At the heart of this site is a phenylalanine, held in a loop beside a helix and exposed enough for a binder to surround it. The target is the hybrid cluster protein-associated redox disulfide domain-containing protein from Thermosyntropha, and the binder is a nanobody. The structures and outcomes here are all computed, and only experiments could confirm them.

Target sequence: MLNKEMLVVDVVEKFPCTEEVFKKYEEKAGNCIMCSHLFNTLEAVSRDYGLDLEQFMQDLEQSIKKGERVIF
Starting binder: EVQLQASGGGFVQPGGSLRLSCAASGAIFNALAVGWFRQAPGKEREFVSAIIFGEGDKHYYADSVKGRFTISRDNSKNTVYLQMNSLRAEDTATYYCAWIFRDGSGRLIFYWGQGTQVTVSS

Modelled complex:
Amino acid sequence: MLNKEMLVVDVVEKFPCTEEVFKKYEEKAGNCIMCSHLFNTLEAVSRDYGLDLEQFMQDLEQSIKKGERVIF
Amino acid sequence: EVQLQASGGGFVQPGGSLRLSCAASGAIFNALAVGWFRQAPGKEREFVSAIIFGEGDKHYYADSVKGRFTISRDNSKNTVYLQMNSLRAEDTATYYCAWIFRDGSGRLIFYWGQGTQVTVSS
């Protein structure tokens, strides 16, 4: 289970499949979240882009559940 | 291909200072950011500080190091520095730098340095 205080960089490194969710929200916002907020918390991303934090967190957790593959 | 050289660690007494360096060579064009992370024995790696490159660089610090550590870069040497002041015993760890890129498909690619030991002890 993800925590809203986790940093984007930590989420993406640990769960690479979450990159697709960030890309989806980047397209909606017209801004590169993983470029500008890579070292910000998930809560800060939701606040700065006006996202529904609960939905954002659910989307991330669903991507982890469905598509998790660790590739190094 | 990116090759990293990290240096600057060592032993220091509480209250002392160290400066870590992370120099990159090779295909370093379009780097997005550089991050510093640390790992103490038996603990998970944790974020310390980062710089995101841009028209104006953006600097980030974990709460535990704010006001004591300063991240900076020297573009002429492709090097990022972490100035660590007012060091405490809890800062003892192996420090790792990572150069972070975004490839053509939008994936994040991490290149990790070998780590440098910082030990703060009286």
């Amino acid at each position: 289970m993800l925590n809203k205080e986790m940093l984007v960089v930590d989420v993406v490194e640990k769960f690479p499949c979450t990159e697709e969710v960030f890309k989806k929200y980047e397209e909606k916002a017209g801004n590169c979240i993983m470029c500008s907020h890579l070292f910000n918390t998930l809560e800060a991303v939701s606040r700065d882009y006006g996202l529904d934090l609960e939905q954002f967190m659910q989307d991330l957790e669903q991507s982890i559940k469905k598509g998790e593959r660790v590739i190094f | 291909e990116v090759q990293l050289q990290a240096s600057g660690g060592g032993f220091v007494q509480p209250g002392g200072s160290l400066r870590l360096s992370c120099a990159a060579s090779g295909a370093i064009f379009n780097a997005l950011a550089v991050g510093w992370f640390r790992q103490a024995p038996g603990k998970e790696r944790e974020f310390v500080s980062a710089i995101i490159f841009g028209e104006g660089d953006k600097h980030y610090y974990a709460d535990s190091v704010k006001g004591r550590f300063t991240i900076s870069r020297d573009n002429s040497k492709n090097t990022v520095y972490l100035q660590m002041n007012s060091l405490r015993a809890e800062d003892t760890a192996t420090y790792y730098c990572a150069w972070i890129f975004r490839d053509g498909s939008g994936r994040l690619i991490f290149y990790w340095g070998q780590g440098t030991q910082v030990t703060v002890s009286s």

Residues are numbered sequentially along each chain. The phenylalanine is the target's F39. In the starting model, the binder's A33, F47, A50, I52, Y60 and I100 all pack on it. Nearby, binder L32 sits against target C35. Across the helices, the third binding loop (CDR3) brings L108 to V12 and M34 and F110 to V9 and E13, while framework R45 forms a salt bridge with E13.

Each design below edits the parent, meaning the best design so far.

## L32W and L108V

How does the design carrying L32W in CDR1 and L108V in CDR3 compare with the parent in affinity for the target? It is predicted to fall short, so the parent stays. In the parent, L32 packs on target C35, while L108 packs on V12 and M34 and its backbone hydrogen-bonds to E19. The model gives no trustworthy placement for the new side chains. One edit enlarges a side chain and the other trims one, so either could upset the fit, and the pair can't be untangled.

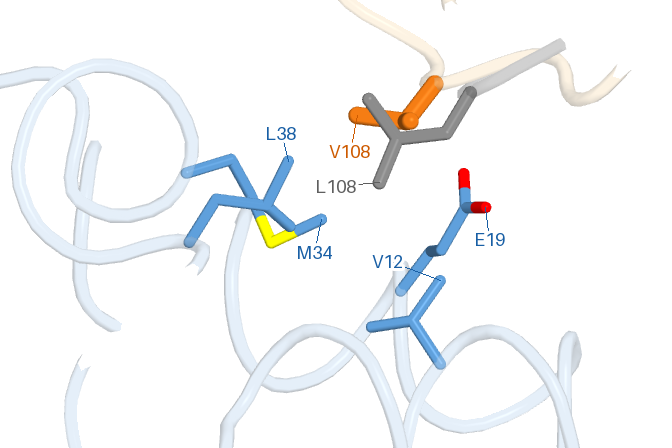
Close-up of L108V, with the old side chain in gray, the new one in orange and target residues V12, E19, M34 and L38 in blue. Each close-up shows one of several predicted models, with close polar atoms joined by dashes; the text follows the consensus of the predictions, so the two can differ.

## I100R and R102W

Are I100R and R102W, both in CDR3, a help, a hindrance or neither for binding? A serious hindrance, by the model's estimate, and the parent is kept. I100 packs on target L38 and F39, while R102 pairs with E26 and rests on M34. No reliable pose emerges for the replacements. A likely problem is I100R, which would bring a charge to a greasy patch, though the trial doesn't separate it from R102W.

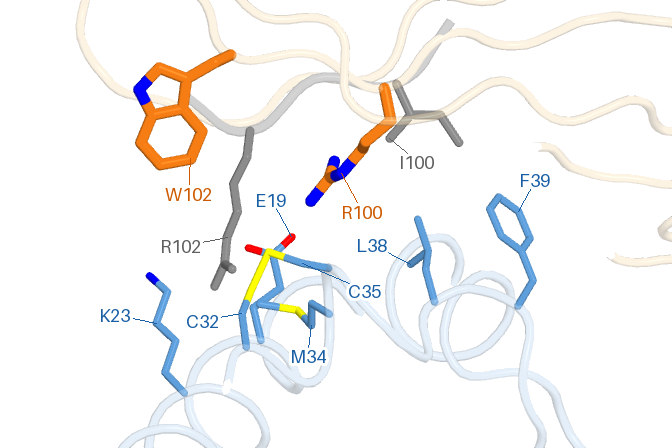
Close-up of I100R and R102W laid onto the earlier design's pose, near target residues E19, K23, C32, M34, C35, L38 and F39.

## R107K and F110R

Were the binder to carry R107K and F110R, how would it fare against the parent? Likely worse, so neither edit is carried forward. R107 only grazes target P16 and E19, and K107 does little more than touch P16. R110 still packs on V9 and E13, as F110 does, and even gains salt bridges with D10 and E13. Elsewhere, though, R102 swaps its salt bridge with E26 for one with E19 and leaves M34, and the backbone hydrogen bond from S105 to K23 disappears. Perhaps the new charge pairs don't repay those losses.

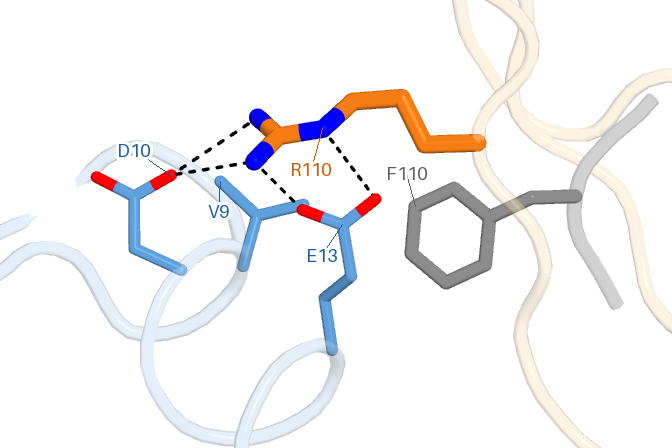
Close-up of F110R beside target residues V9, D10 and E13.

## I52L and R107S

Suppose I52L in CDR2 and R107S in CDR3 are introduced together. What happens to binding? It is predicted to improve, and this design becomes the parent. L52 keeps the packing on target F39 that I52 had. S107 is the more visible change: where R107 made only light contact, the serine hydrogen-bonds to E19 and K23. A small polar side chain plausibly suits that charged spot. R102 also packs on C32, while Y60 loses its hydrogen bond to the backbone of S36. The two edits share the credit, since neither is tested alone.

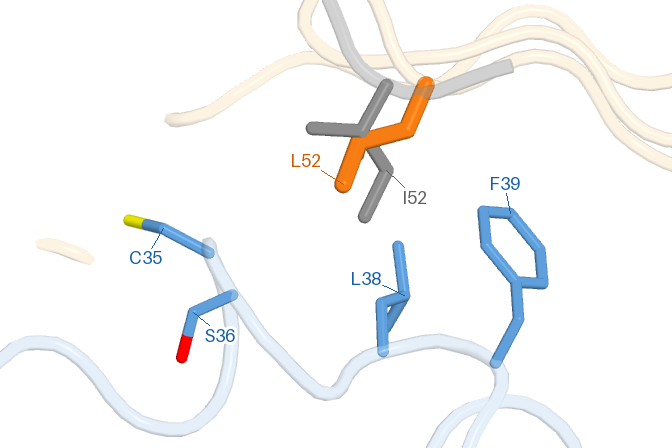
Close-up of I52L near target residues C35, S36, L38 and F39.

## S107E and F110W

Is it correct to say that a design with S107E and F110W outperforms the parent? Incorrect; the prediction is far worse, and the parent remains. S107 is hydrogen-bonded to target E19 and K23, and F110 packs on V9 and E13. The model can't settle on a believable arrangement for the new pair. E107 would put a negative charge near E19, which may repel it, but the larger W110 could be just as much to blame.

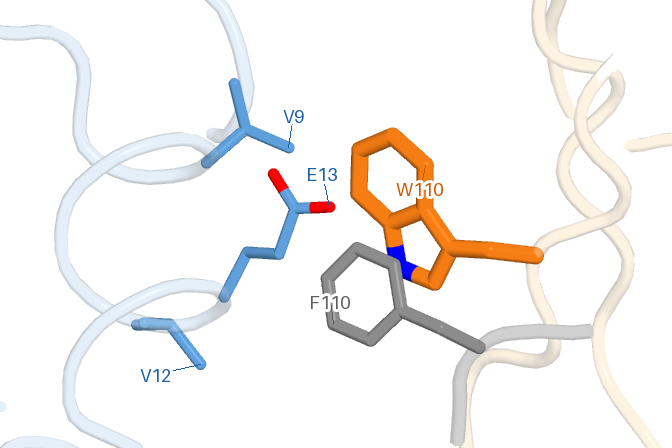
Close-up of F110W near target residues V9, V12 and E13.

## L52T and L108I

If the binder is given L52T and L108I, does it lose grip on the target? Yes, its grip is expected to loosen, and the parent stands. T52 still packs on target F39, and I108 keeps the backbone hydrogen bond to E19 and the packing on M34. What goes missing is the contact between position 108 and V12. Threonine is also smaller and more polar than leucine, which may suit F39 less well. The contacts don't show which edit matters more.

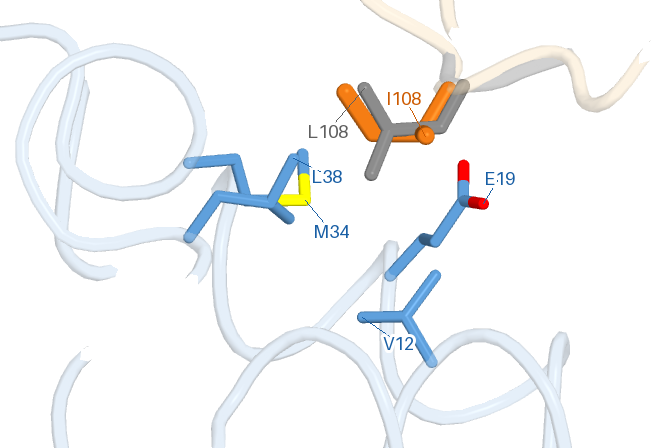
Close-up of L108I near target residues V12, E19, M34 and L38.

## S105R and L108G

How does a design with S105R and L108G, both in CDR3, measure up to the parent in affinity? It falls far short in the prediction, so the parent is unchanged. S105 makes only slight contact with target K23, whereas L108 packs on V12 and M34. The variant has no dependable pose. Glycine has no side chain to cover those two residues, and R105 would place a positive charge near the positive K23. Either could hurt, and the trial doesn't say which does.

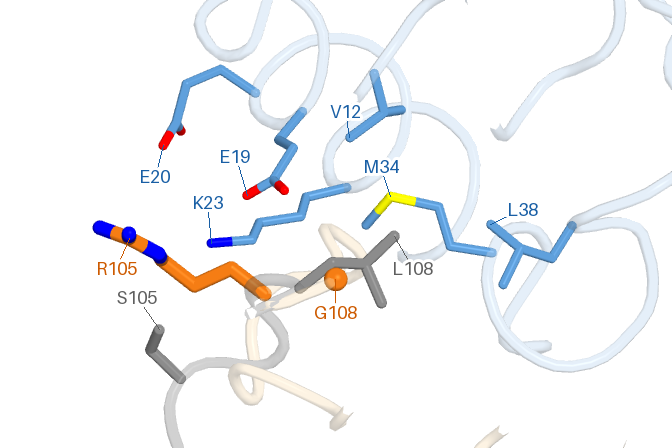
Close-up of L108G and S105R laid onto the earlier design's pose, near target residues V12, E19, E20, K23, M34 and L38.

## R102K and L108R

Could R102K with L108R be a help, a hindrance or neither? A large hindrance, according to the computed ranking, and the parent is retained. R102 now packs on target C32 and C35, and L108 still covers V12 and M34. Neither new residue can be placed with confidence. R102K keeps the charge, while L108R swaps a greasy side chain for a charged one beside V12 and M34. That makes L108R the likelier culprit, though this is only an inference from a paired trial.

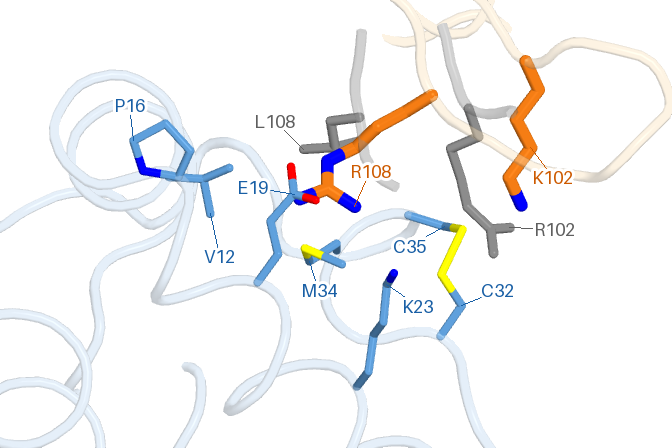
Close-up of L108R and R102K laid onto the earlier design's pose, near target residues V12, P16, E19, K23, C32, M34 and C35.

## R102W

Were the binder to carry R102W alone, how would it fare against the parent? Likely on a par, so the parent stays as it is. W102 holds on to target C32 and C35 and adds M34, as a broad aromatic side chain can. Other contacts shift around it. L32 moves from C35 to L38, L108 leaves M34, and S107 loses its hydrogen bond to K23, while the backbone of G106 gains one to the same lysine. These gains and losses may roughly cancel.

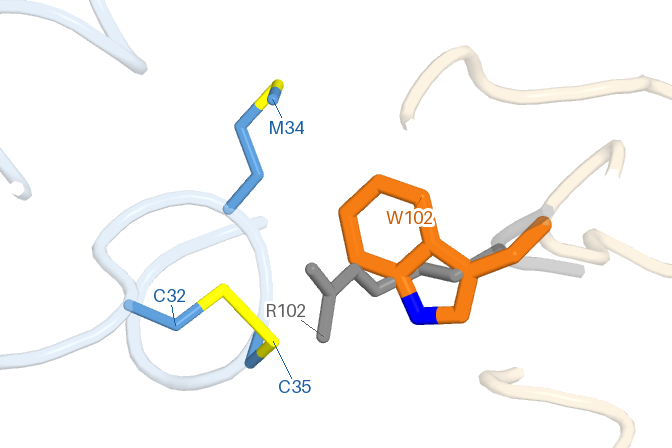
Close-up of R102W near target residues C32, M34 and C35.

## L32F and S105N

Suppose L32F and S105N go into the binder. What becomes of its binding? It is predicted to weaken badly, and the parent holds its place. L32 packs on target C35, and S105 lies only lightly against K23. The variant yields no pose worth trusting. Phenylalanine is bulkier than leucine, as the tryptophan tried earlier at position 32 is, so crowding beside C35 is a reasonable suspicion. S105N can't be ruled out.

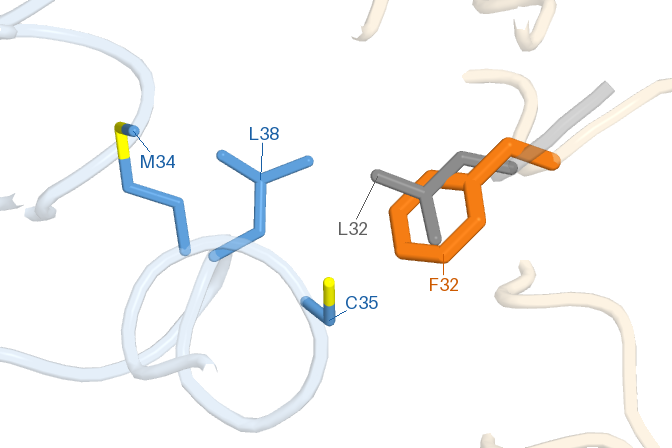
Close-up of L32F laid onto the earlier design's pose, near target residues M34, C35 and L38.

## L32H and R102W

Is it correct that a design with L32H and R102W outperforms the parent? Correct, by prediction, and it becomes the new parent. H32 still packs on target C35 and adds a hydrogen bond to the backbone of M34, which leucine's side chain can't make. W102 packs on M34 and C35. The backbone of G106 bonds to K23, S107 loses its own bond there, and L108 trades V12 for L38. Because R102W alone merely matches the same parent, the gain points to L32H, at least when W102 is alongside.

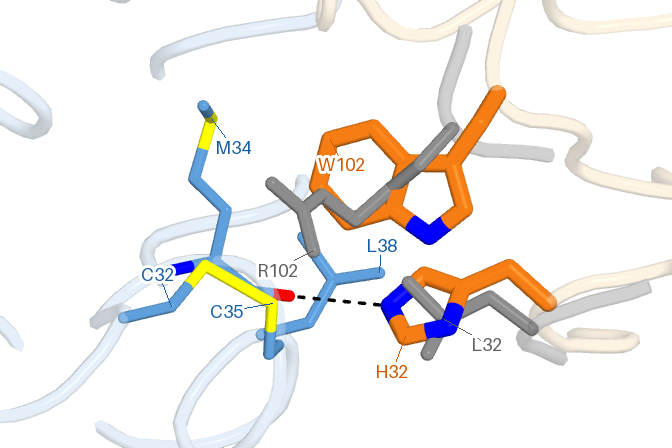
Close-up of R102W and L32H near target residues C32, M34, C35 and L38.

## F101L

If F101L is made in CDR3, does the binder lose its grip? No, its grip is predicted to tighten, and L101 is carried into the parent. Neither F101 nor L101 has a steady contact with the target, so any benefit must be indirect. I100, next door, now packs on target F39, while E44 gives up a salt bridge with K14. A smaller side chain at 101 may let the loop settle differently, but the contacts don't really explain the result.

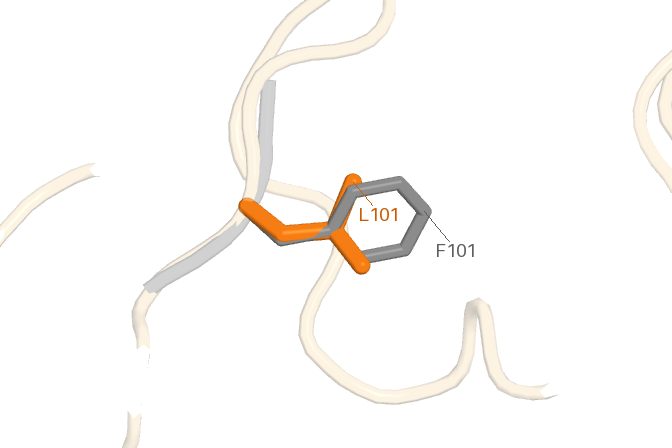
Close-up of F101L, where no target residue is close enough to be drawn.

## A50P and F110I

How does a design with A50P in CDR2 and F110I in CDR3 compare with the parent? It is predicted to be far weaker, so the parent carries on. P50 still packs on target F39, just as A50 does. F110 packs on V9, V12 and E13, but I110 keeps only E13. F37 also shifts from V9 to F39, L52 leaves S36, and W112 gains a hydrogen bond to E13. Isoleucine is smaller than phenylalanine and not aromatic, which fits the lost packing, though A50P may contribute.

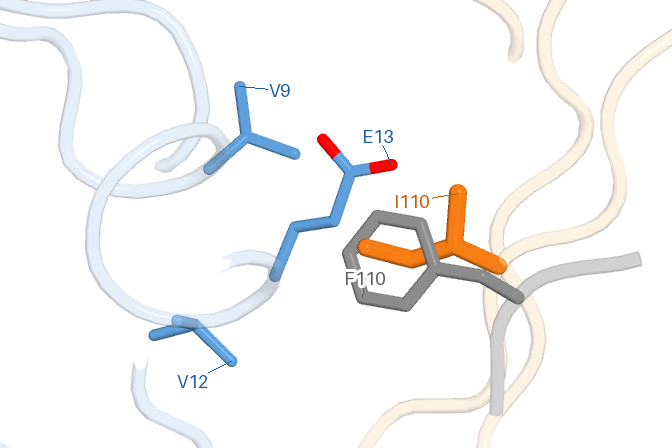
Close-up of F110I near target residues V9, V12 and E13.

## L52P and L108I

Are L52P and L108I together a help, a hindrance or neither? A strong hindrance in the prediction, and the parent is untouched. L52 packs on target S36 and F39, but P52 only brushes F39, perhaps because its compact ring reaches less far. I108 packs on V12 and L38 but loses the backbone hydrogen bond to E19. The bonds from H32 to the backbone of M34 and from the backbone of G106 to K23 vanish too. New contacts from E44 to K14 and from F47 to V9 don't appear to compensate.

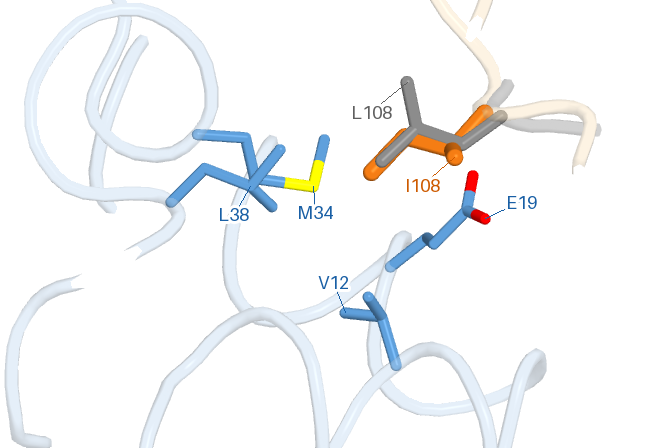
Close-up of L108I near target residues V12, E19, M34 and L38.

## A33L and L108F

Were the binder to carry A33L in CDR1 and L108F in CDR3, how would it do? Likely much worse than the parent, which therefore stays. Locally, little seems amiss: L33 still packs on target F39, and F108 keeps its backbone bond to E19 and its packing on L38 while adding M34. The damage shows elsewhere, as H32 loses both M34 and C35 and L52 leaves S36. Both edits add bulk, which may push neighbors out of place.

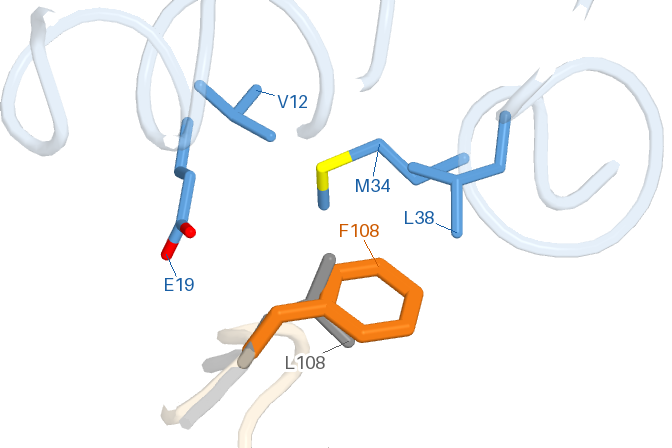
Close-up of L108F near target residues V12, E19, M34 and L38.

## I51A and F110L

Suppose I51A and F110L are introduced. What happens to binding? It is predicted to weaken greatly, and the parent is kept. I51 has no steady contact with the target, and neither does A51. L110 packs on target E13 but gives up V9 and V12, while F37 also loses V9 and L52 loses S36. Leucine is greasy but lacks phenylalanine's aromatic ring, which may matter here. Still, I51A could act from within the binder.

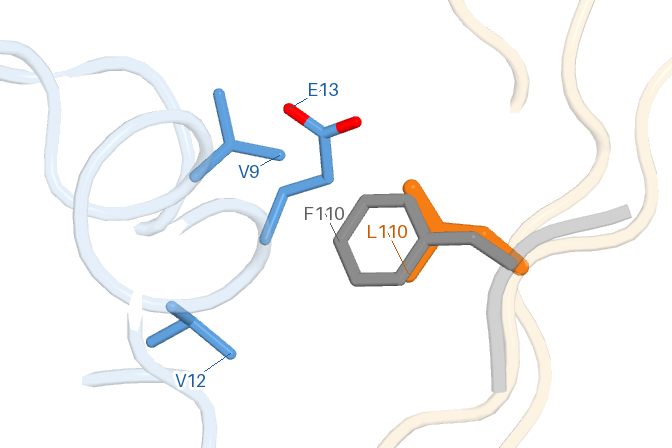
Close-up of F110L near target residues V9, V12 and E13.

## The design that comes out ahead

The best design overall is the one completed by F101L. It carries L32H, I52L, F101L, R102W and R107S, and it is predicted to bind far better than the start.

Final binder: EVQLQASGGGFVQPGGSLRLSCAASGAIFNAHAVGWFRQAPGKEREFVSAILFGEGDKHYYADSVKGRFTISRDNSKNTVYLQMNSLRAEDTATYYCAWILWDGSGSLIFYWGQGTQVTVSS

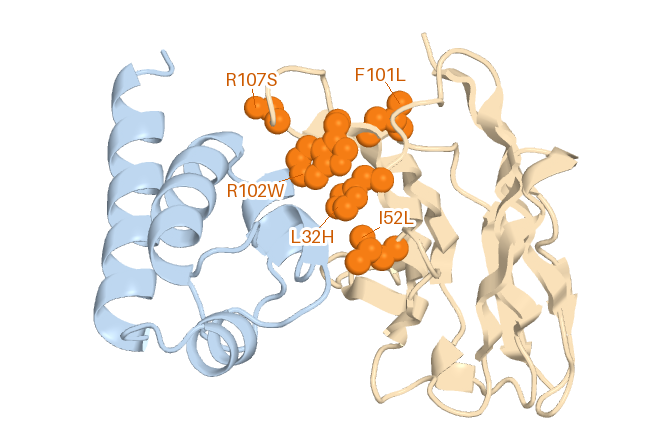
The whole final complex, with the target in pale blue, the binder in pale orange and the side chains that differ from the start shown as orange spheres.

## What this target wants from a binder

The predictions favor a greasy surround for target F39, built from A33, F47, A50, L52, Y60 and I100. At position 52, leucine sits in the best design, while the designs with threonine and proline do worse, each alongside another edit. A charge at 100 looks risky, though it is tried only with R102W.

Beside C35 and M34, they favor H32, which combines packing with a hydrogen bond, over the bulkier tryptophan or phenylalanine, both tried only in pairs. W102 adds aromatic packing there, but on its own it brings no predicted gain.

L108 and F110 are best left alone. Every design that changes either one is predicted to be worse, whether the replacement is small, large or charged, though always with a second edit. L108 offers greasy packing and a backbone bond to E19, while F110 covers V9, V12 and E13 with an aromatic face.

Near E19 and K23, a small polar residue such as S107 appears in the better designs, while the lysine and glutamate variants do worse in their pairs. R45 keeps its salt bridge with E13 and is never tested. Finally, F101L is a reminder that a residue without target contacts can still matter, for reasons the model's contacts leave open.